The starting design is an 89-residue minibinder set against shikimate kinase from Cyanophyceae.

Target sequence: MEDLLKGLNIYLIGMMGTGKSTLAKIIAEIMNYRVLDSDDIIEQLAGTSISNIFAEMGEEEFRKLETQVLGKIAVQTRTVVATGGGIILSNDNWYYLQQGLTIWLDVPTPLLMDRLRSDTRRPLLQNVDLETKLNELLEQRRSLYNEADLHIQINTARPPRAVAEDIIATIPSVLRKPPQIIGENN

Starting binder sequence: MTIEERKEELIELLEELVKIKDRNSKEFKSTLRKIFKSHAEIVKEFAPEEERTWYRINFKQLIRALFKNGKNTKEKLKILIEFVESIEN

Here is the predicted structure of the unmutated complex.
């Protein structure tokens, strides 16, 4: 099958714990696209973890690095990009994101808690009630995530490959103009 | 504002974009951001909800084509303008 996206990058956006990195790898494998994880690249360039960047340099400096990395990613083609949960907070980041296909992976808080409850290195979740903080972050971010081209709801725990296959199956339907309904159903 | 007035504003931005010689300039990046925002707003407000993603993806592909290899810019711009004009309820 020819590349229906014609090399548009795919940006997976959504809260931490949605499985963006795992899904990005599977989607890229099926589509014969490259895969990148923006948080991994930030850590490689900084020589340290995102948690340490927050602790030593602050969130503002992390967001600057995030934008710089996204700019380097955006010059690529045929790439599926797993992004950090806060990547949608900056208008400068949207300059890059809007040039590709953005997919919001929407996972309800209870499922996020199941995935995040154990060992995690997420600065914004430190020393807090996890459910309250996740709901707070999602409330703050929902309108921005909703700017995505595709909204994929993942309401139950399913194998990552099954989710990836459903996402990929959606792409052909959104690349064709929906049929115009004339007559009885209009 | 009417859909036609919104389309005219977007078309003016597209015509400005192709005149900007330095594609790495702050002016080019700012203009392109305004273009995507304007298009998304028109589609959100005036297009049927089920067609929004179709409009958005095709617009992105046409924008990328506009600057690929530097050939036929005038013809590619005309196609892009026609696509903008085709947005309807």
């Amino acid at each position: 099958m020819e590349d229906l996206l014609k090399g548009l990058n795919i940006y997976l956006i959504g809260m931490m714990g949605t499985g963006k990195s795992t899904l990005a790898k599977i989607i890229a494998e099926i589509m014969n696209y490259r895969v990148l994880d923006s948080d991994d690249i930030i850590e490689q360039l900084a020589g340290t973890s995102i948690s340490n960047i927050f602790a030593e340099m602050g969130e503002e400096e992390f967001r600057k690095l995030e934008t710089q990395v996204l700019g380097k990613i955006a010059v690529q083609t045929r790439t599926v990009v797993a992004t950090g949960g806060g990547i949608i907070l900056s208008n400068d980041n949207w300059y890059y994101l809007q040039q590709g296909l953005t997919i919001w992976l929407d996972v309800p808080t209870p499922l996020l808690m199941d995935r995040l409850r154990s060992d995690t290195r997420r600065p914004l979740l430190q020393n807090v009630d996890l459910e309250t903080k996740l709901n707070e972050l999602l409330e703050q971010r929902r309108s921005l995530y909703n700017e995505a081209d595709l909204h994929i709801q993942i309401n139950t725990a399913r194998p990552p490959r099954a989710v990836a296959e459903d996402i990929i199956a959606t792409i052909p339907s959104v690349l064709r103009k929906p049929p115009q309904i004339i007559g009885e159903n209009n | 504002m009417t859909i036609e007035e919104r389309k005219e504003e977007l078309i003016e931005l597209l015509e400005e974009l192709v005149k900007i010689k330095d594609r790495n300039s702050k002016e080019f990046k700012s203009t392109l951001r305004k273009i995507f925002k304007s298009h998304a707003e028109i589609v959100k407000e005036f297009a049927p909800e089920e067609e929004r993603t179709w409009y958005r993806i095709n617009f992105k592909q046409l924008i990328r084509a506009l600057f690929k290899n530097g050939k036929n810019t005038k013809e590619k711009l005309k196609i892009l303008i026609e696509f903008v004009e085709s947005i309807e309820n």

Every structure and binding outcome here is a computer prediction, with nothing measured.

The binder sits on the target by two helices. On helix 2, Lys29 and Leu32 lie against the target's Tyr95, Arg33 against Asn91, and Phe36 against Gln98 and Gln99. Along helix 3, Ile57 meets the target's Leu101, Val174 and Leu175, and Trp54 follows residues 175 to 177. The binder's Arg56, Lys60, Gln61 and Arg64 hydrogen-bond to target backbone, with the first two also forming salt bridges to the target's Asp149.

Edits are always to the binder, and each variant is compared with the reference, the best design so far.

## Variant 1: positions 51 and 55

Glu51Gln/Tyr55Ala is predicted to bind more weakly than the start. Gln51 keeps glutamate's contact with the target's Pro178, adds a backbone hydrogen bond there and reaches Lys177, which Tyr55 grazed and Ala55 does not. Elsewhere, binder Arg33 gains a salt bridge to the target's Glu147, while Arg56 loses its bridge to Asp149. That loss may outweigh the gains.

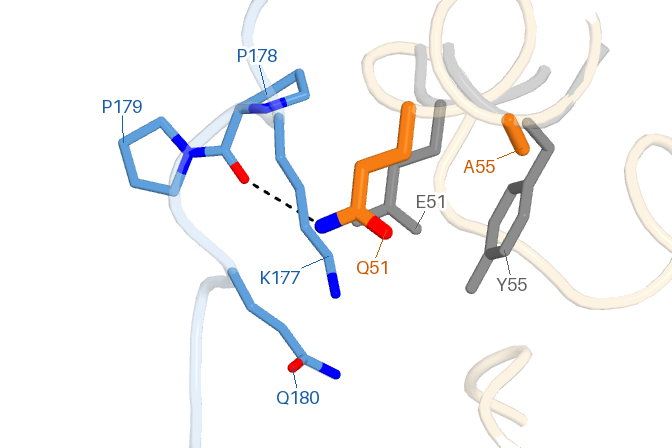
Glu51Gln/Tyr55Ala near the target's Lys177 to Gln180, with old side chains gray, new ones orange and target residues blue. The close-ups each come from a single predicted structure, whose polar contacts are dashed; the text counts only contacts that most of the models share.

## Variant 2: positions 32 and 55

Leu32Val/Tyr55Trp outperforms the start in silico and becomes the reference. The smaller valine rests on the target's Tyr95 as leucine did, and tryptophan only brushes Lys177, like tyrosine before it. Binder Ile57 gains a hydrophobic contact with the target's Leu8. The edited residues' own contacts do not explain the improvement.

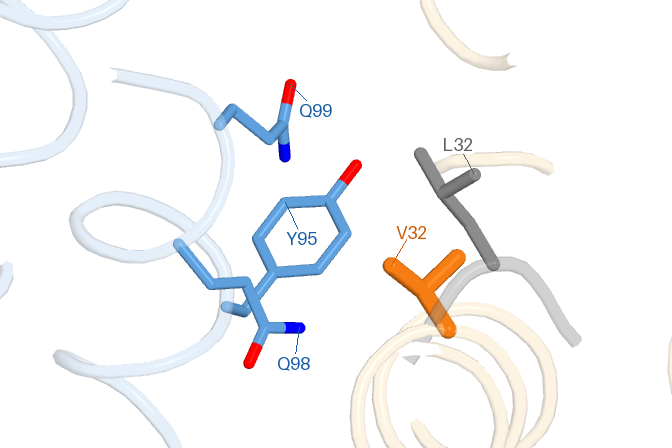
Leu32Val beside the target's Tyr95, Gln98 and Gln99.

## Variant 3: positions 28, 50 and 56

Phe28Tyr/Glu50Asp/Arg56Lys is predicted to be damaging. Position 28 stays at the fringe of the target's Tyr95, and the shorter Asp50 lets go of Pro178. Arg56 bonded to the backbone of the target's Glu147 and Ala148 and paired with Asp149, whereas Lys56 hardly makes contact. Lysine keeps the charge but lacks arginine's broad, hydrogen-bonding guanidinium group, a plausible source of the loss.

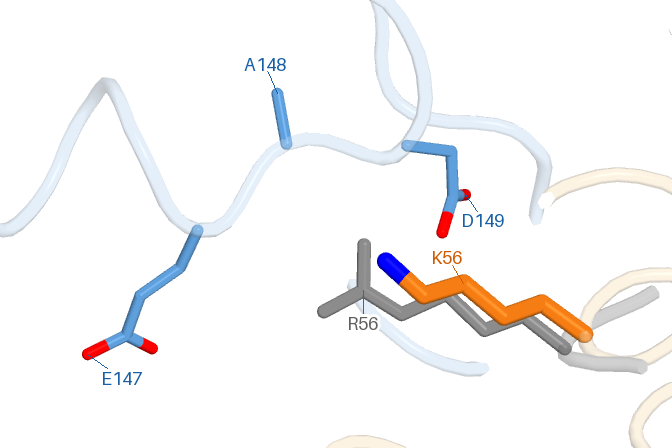
Arg56Lys beside the target's Glu147, Ala148 and Asp149.

## Variant 4: positions 56 and 64

Arg56His/Arg64Glu is predicted to bind much more weakly. The short, mostly neutral His56 gives up arginine's backbone bonds and its salt bridge to the target's Asp149. Arg64 lay along the target's Leu8 and bonded to the backbone of Lys6, but Glu64 only skims Leu8 and Thr77. Losing both polar anchors together probably explains the large drop.

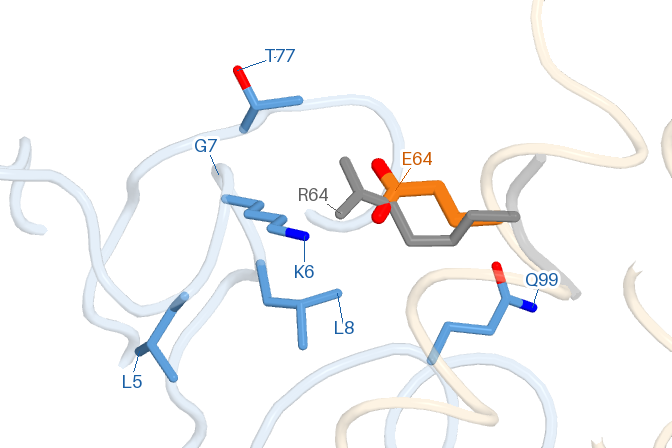
Arg64Glu near the target's Leu5 to Leu8, Thr77 and Gln99.

## Variant 5: positions 51 and 64

Glu51Arg/Arg64Glu underperforms the reference in silico. Position 51, on helix 3, stays against the target's Pro178 despite the charge reversal. Glu64 again loses the bond to the target's Lys6, as expected of a carboxylate, which cannot donate a hydrogen bond to a backbone carbonyl. The drop is smaller than in variant 4, perhaps because Arg56 remains.

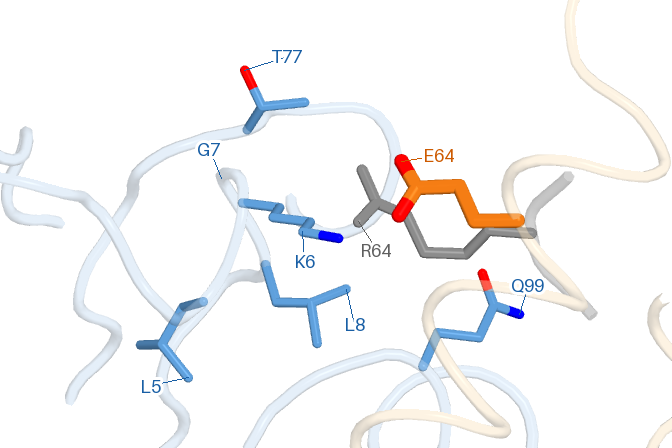
Arg64Glu with the target's Lys6, Leu8 and neighboring residues.

## Variant 6: positions 28 and 29

The prediction for Phe28Tyr/Lys29His is weaker binding. On helix 2, Tyr28 remains marginal to the target's Tyr95, while His29 lies against that ring as lysine did. A long, flexible lysine may fit it better, but the contacts offer no clear explanation.

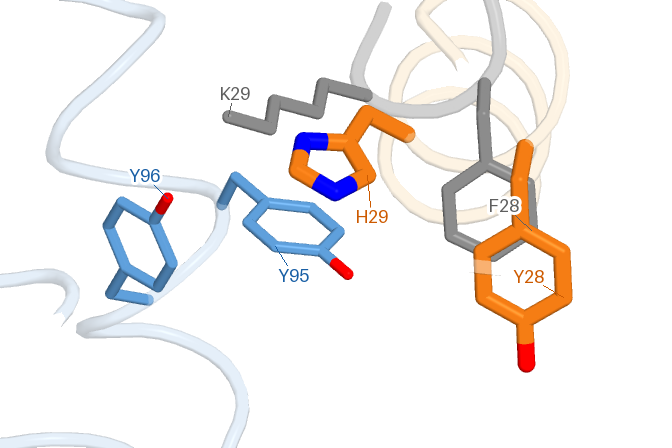
Phe28Tyr/Lys29His beside the target's Tyr95 and Tyr96.

## Variant 7: positions 28 and 33

Phe28Gln/Arg33Asp is predicted to be severely damaging. Gln28, like phenylalanine, scarcely meets the target's Tyr95. In the reference, Arg33 leans on the target's Trp94, hydrogen-bonds to Gln98 and pairs with Glu147. Asp33 retains only the Gln98 bond, and binder helix 3 also sheds contacts with the target's Leu8 and Leu150. A short acid seems ill suited to a site served by a long cation.

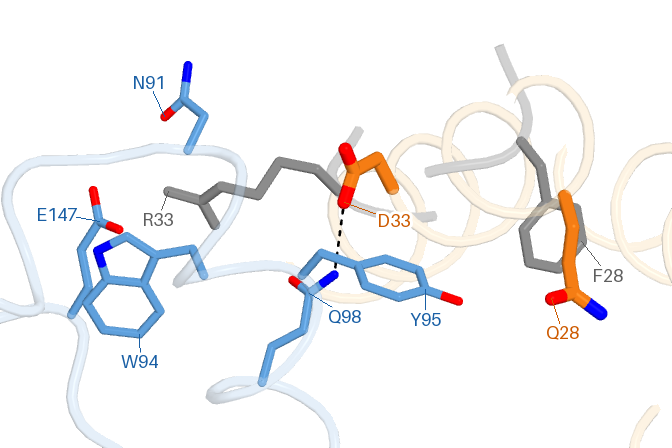
Phe28Gln/Arg33Asp near the target's Trp94, Tyr95, Gln98 and Glu147.

## Variant 8: positions 28 and 32

In silico, Phe28Trp/Val32Leu underperforms. The larger Trp28 turns a glancing contact with the target's Tyr95 into close packing and a hydrogen bond, and Leu32 touches that ring as valine did. However, binder Trp54 loses its backbone bond to the target's Val174. Extra bulk at Tyr95 might unsettle the fit farther away.

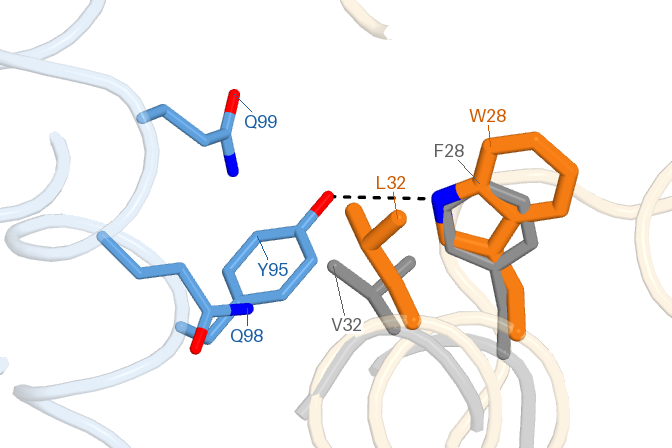
Phe28Trp/Val32Leu around the target's Tyr95, Gln98 and Gln99.

## Variant 9: positions 32 and 64

For Val32Leu/Arg64Leu, predicted binding is far weaker. Position 32 stays on the target's Tyr95. Leu64 leaves the target's Lys6 and Leu8 for Gln99, and its hydrocarbon side chain cannot replace arginine's hydrogen bond. That is the likelier cause, though undoing the valine edit may contribute.

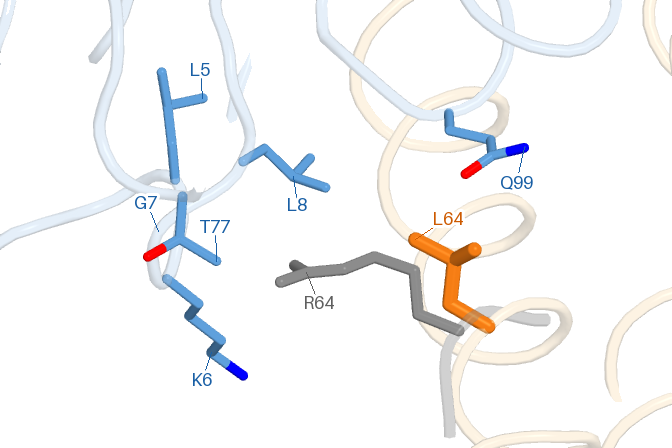
Arg64Leu among the target's Leu5 to Leu8, Thr77 and Gln99.

## Variant 10: positions 33 and 56

Arg33Lys/Arg56Ala underperforms by a wide margin in silico. Lys33 turns to the target's Asp92 and Tyr95, abandoning Trp94, Gln98 and Glu147. Ala56 is too short for arginine's backbone bonds or its bridge to the target's Asp149. Both arginines engaged Glu147, and a new salt bridge at Asp92 appears to be a poor exchange.

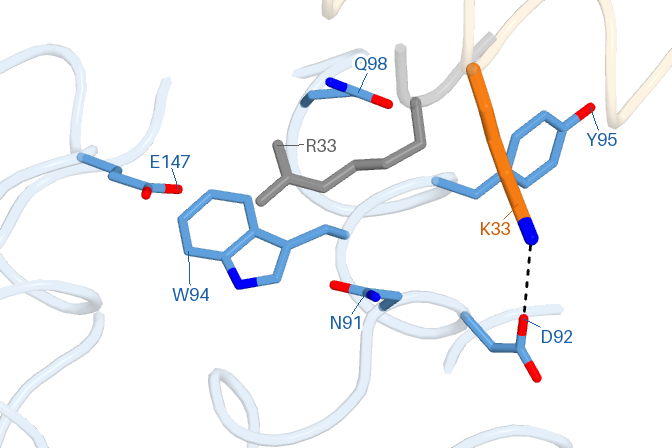
Arg33Lys near the target's Asp92, Trp94, Tyr95, Gln98 and Glu147.

## Variant 11: positions 32 and 36

Val32Trp/Phe36Ser is predicted to bind more weakly. Trp32 extends beyond the target's Tyr95 to Gln99, and Ser36 keeps phenylalanine's contact with Gln98 while adding a hydrogen bond. Binder Ile57, though, trades the target's Leu8 for Asp149. That poorer hydrophobic match, or the missing ring at position 36, could account for the result.

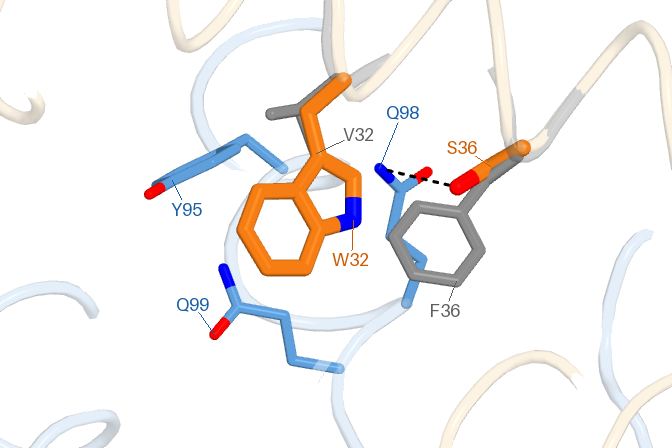
Val32Trp/Phe36Ser beside the target's Tyr95, Gln98 and Gln99.

## Variant 12: positions 33 and 64

A large loss of binding is predicted for Arg33Ala/Arg64Tyr. Ala33 forfeits the target's Trp94 and Glu147 and only grazes Gln98. Tyr64 lies against the target's Leu8 and Thr77 but misses the Lys6 backbone bond, and binder Ile57 slips off Leu8 and Leu175. Aromatic packing apparently cannot make up for the two arginines.

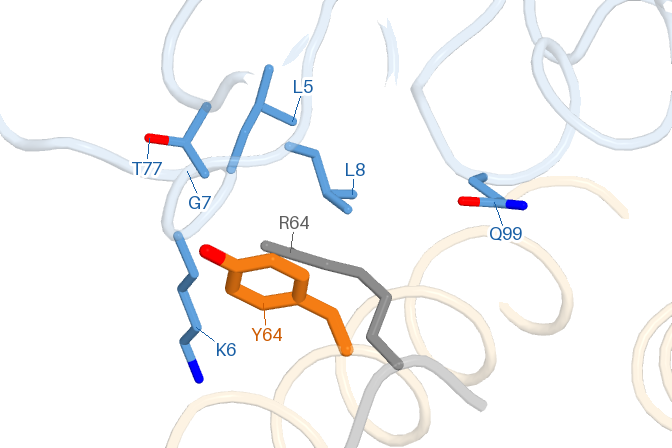
Arg64Tyr near the target's Lys6, Leu8 and Thr77.

## Variant 13: positions 26, 37 and 61

Lys26Glu/Lys37Arg/Gln61Ile is predicted to bind more tightly, and all three edits are carried forward. Neither lysine had a lasting target contact. Arg37 now hydrogen-bonds to the target's Asn91 and pairs with Glu147, while Glu26 sits near the like-charged Asp92, a possible cost. Ile61 gives up glutamine's backbone bond to the target's Leu5, keeps Leu8 and adds nonpolar contact with Lys6. Either Arg37 or Ile61 could drive the gain.

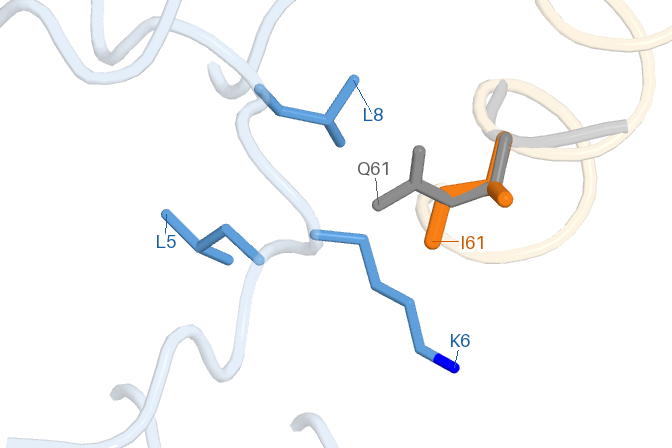
Gln61Ile beside the target's Leu5, Lys6 and Leu8.

## Variant 14: positions 29 and 54

Lys29Met/Trp54Leu underperforms the new reference in silico. Met29 preserves the contact with the target's Tyr95. Trp54 stretched along the target's Leu175 to Lys177, with hydrogen bonds to the backbone of Val174 and Leu175. Leu54 loses those bonds and settles against Pro172, Val174 and Leu175 as the binder shifts. The broad indole ring may have helped hold helix 3 in place.

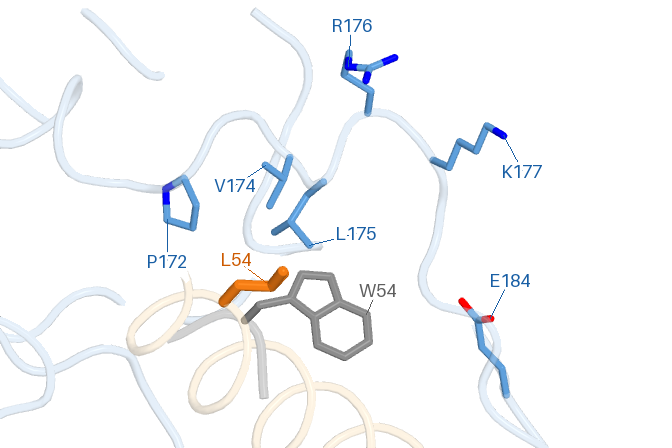
Trp54Leu near the target's Pro172 and Val174 to Lys177.

## Variant 15: positions 28 and 86

Phe28Tyr/Ser86Glu is predicted to be advantageous and becomes the reference. Tyr28 rests on the target's Tyr95, as Phe28 by now did, and position 86 on helix 4 has no stable target contact either way. The binder shifts: its Leu62 and Ile79 reach the target's Pro179 and Ile182, while Trp54 loses its backbone bonds and Glu51 leaves Pro178. The new hydrophobic contacts may explain the gain, but tyrosine cannot take the credit alone, having also appeared in two variants that fared worse.

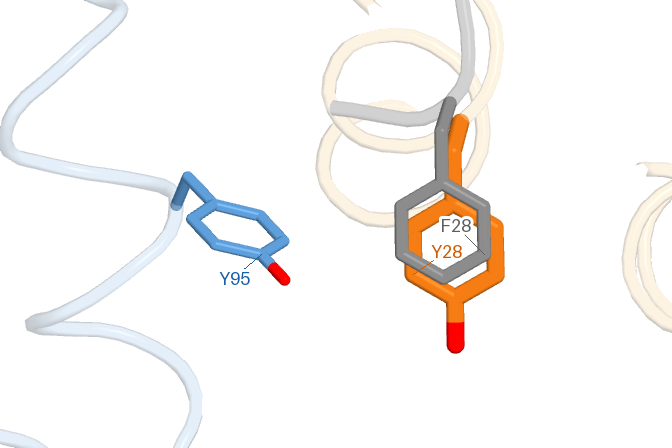
Phe28Tyr beside the target's Tyr95.

## Variant 16: positions 32 and 57

Val32Ala/Ile57Val is predicted to be damaging. Ala32 still touches the target's Tyr95, but Val57 exchanges isoleucine's contacts with Leu5 and Leu101 for Leu175. The binder moves again, its Tyr28 leaving Tyr95 and its Arg37 losing the bond to Asn91. Trimming both side chains probably leaves the hydrophobic surfaces less well filled.

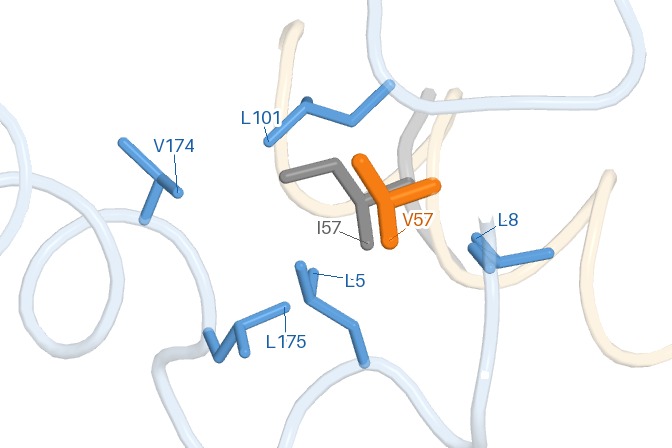
Ile57Val among the target's Leu5, Leu8, Leu101, Val174 and Leu175.

## The final design

The best design is variant 15, carrying Lys26Glu/Phe28Tyr/Leu32Val/Lys37Arg/Tyr55Trp/Gln61Ile/Ser86Glu. It far outperforms the start in silico, and its interface is predicted with confidence.

Final binder sequence: MTIEERKEELIELLEELVKIKDRNSEEYKSTVRKIFRSHAEIVKEFAPEEERTWWRINFKILIRALFKNGKNTKEKLKILIEFVEEIEN

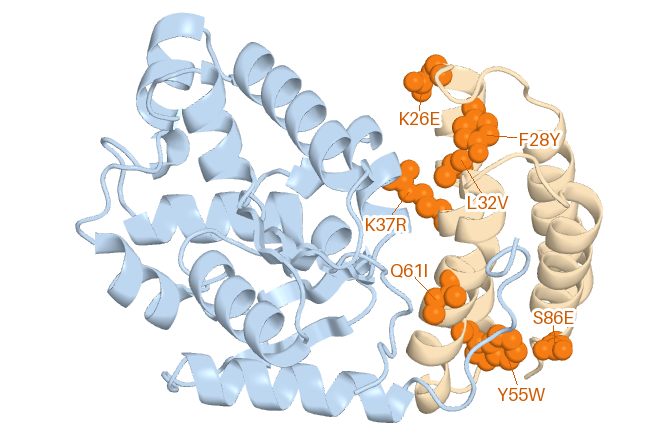
The final complex, with the target pale blue, the binder pale orange and side chains that differ from the start as orange spheres.

## What this target wants

Since edits always came in groups, preferences at single positions are inferences. The predictions favor long, positive hydrogen-bond donors: binder Arg56 at the target's Glu147 and Asp149, Arg64 at the Lys6 backbone, and Arg33 along Asn91, Trp94 and Tyr95. Every variant replacing one of these fared worse, even with lysine. Binder Arg37 also pairs with Glu147, and the untested Lys60 links Asp149 to the backbone of Gln98 and Gly100.

They also favor well-sized hydrophobic contacts. Binder Tyr28, Lys29 and Val32 surround the target's Tyr95, and Phe36 covers Gln98 and Gln99. Binder Ile57 and Ile61 meet the target's Leu5, Leu8 and Leu101, Trp54 lies against Arg176, and Leu62 and helix 4 engage Pro179 and Ile182.

The predictions argue against acids at binder positions 33 and 64, against shrinking 36, 54 or 57, and against moving away from valine at 32. Keeping a charge or adding a hydrogen bond is not enough if the surrounding fit suffers.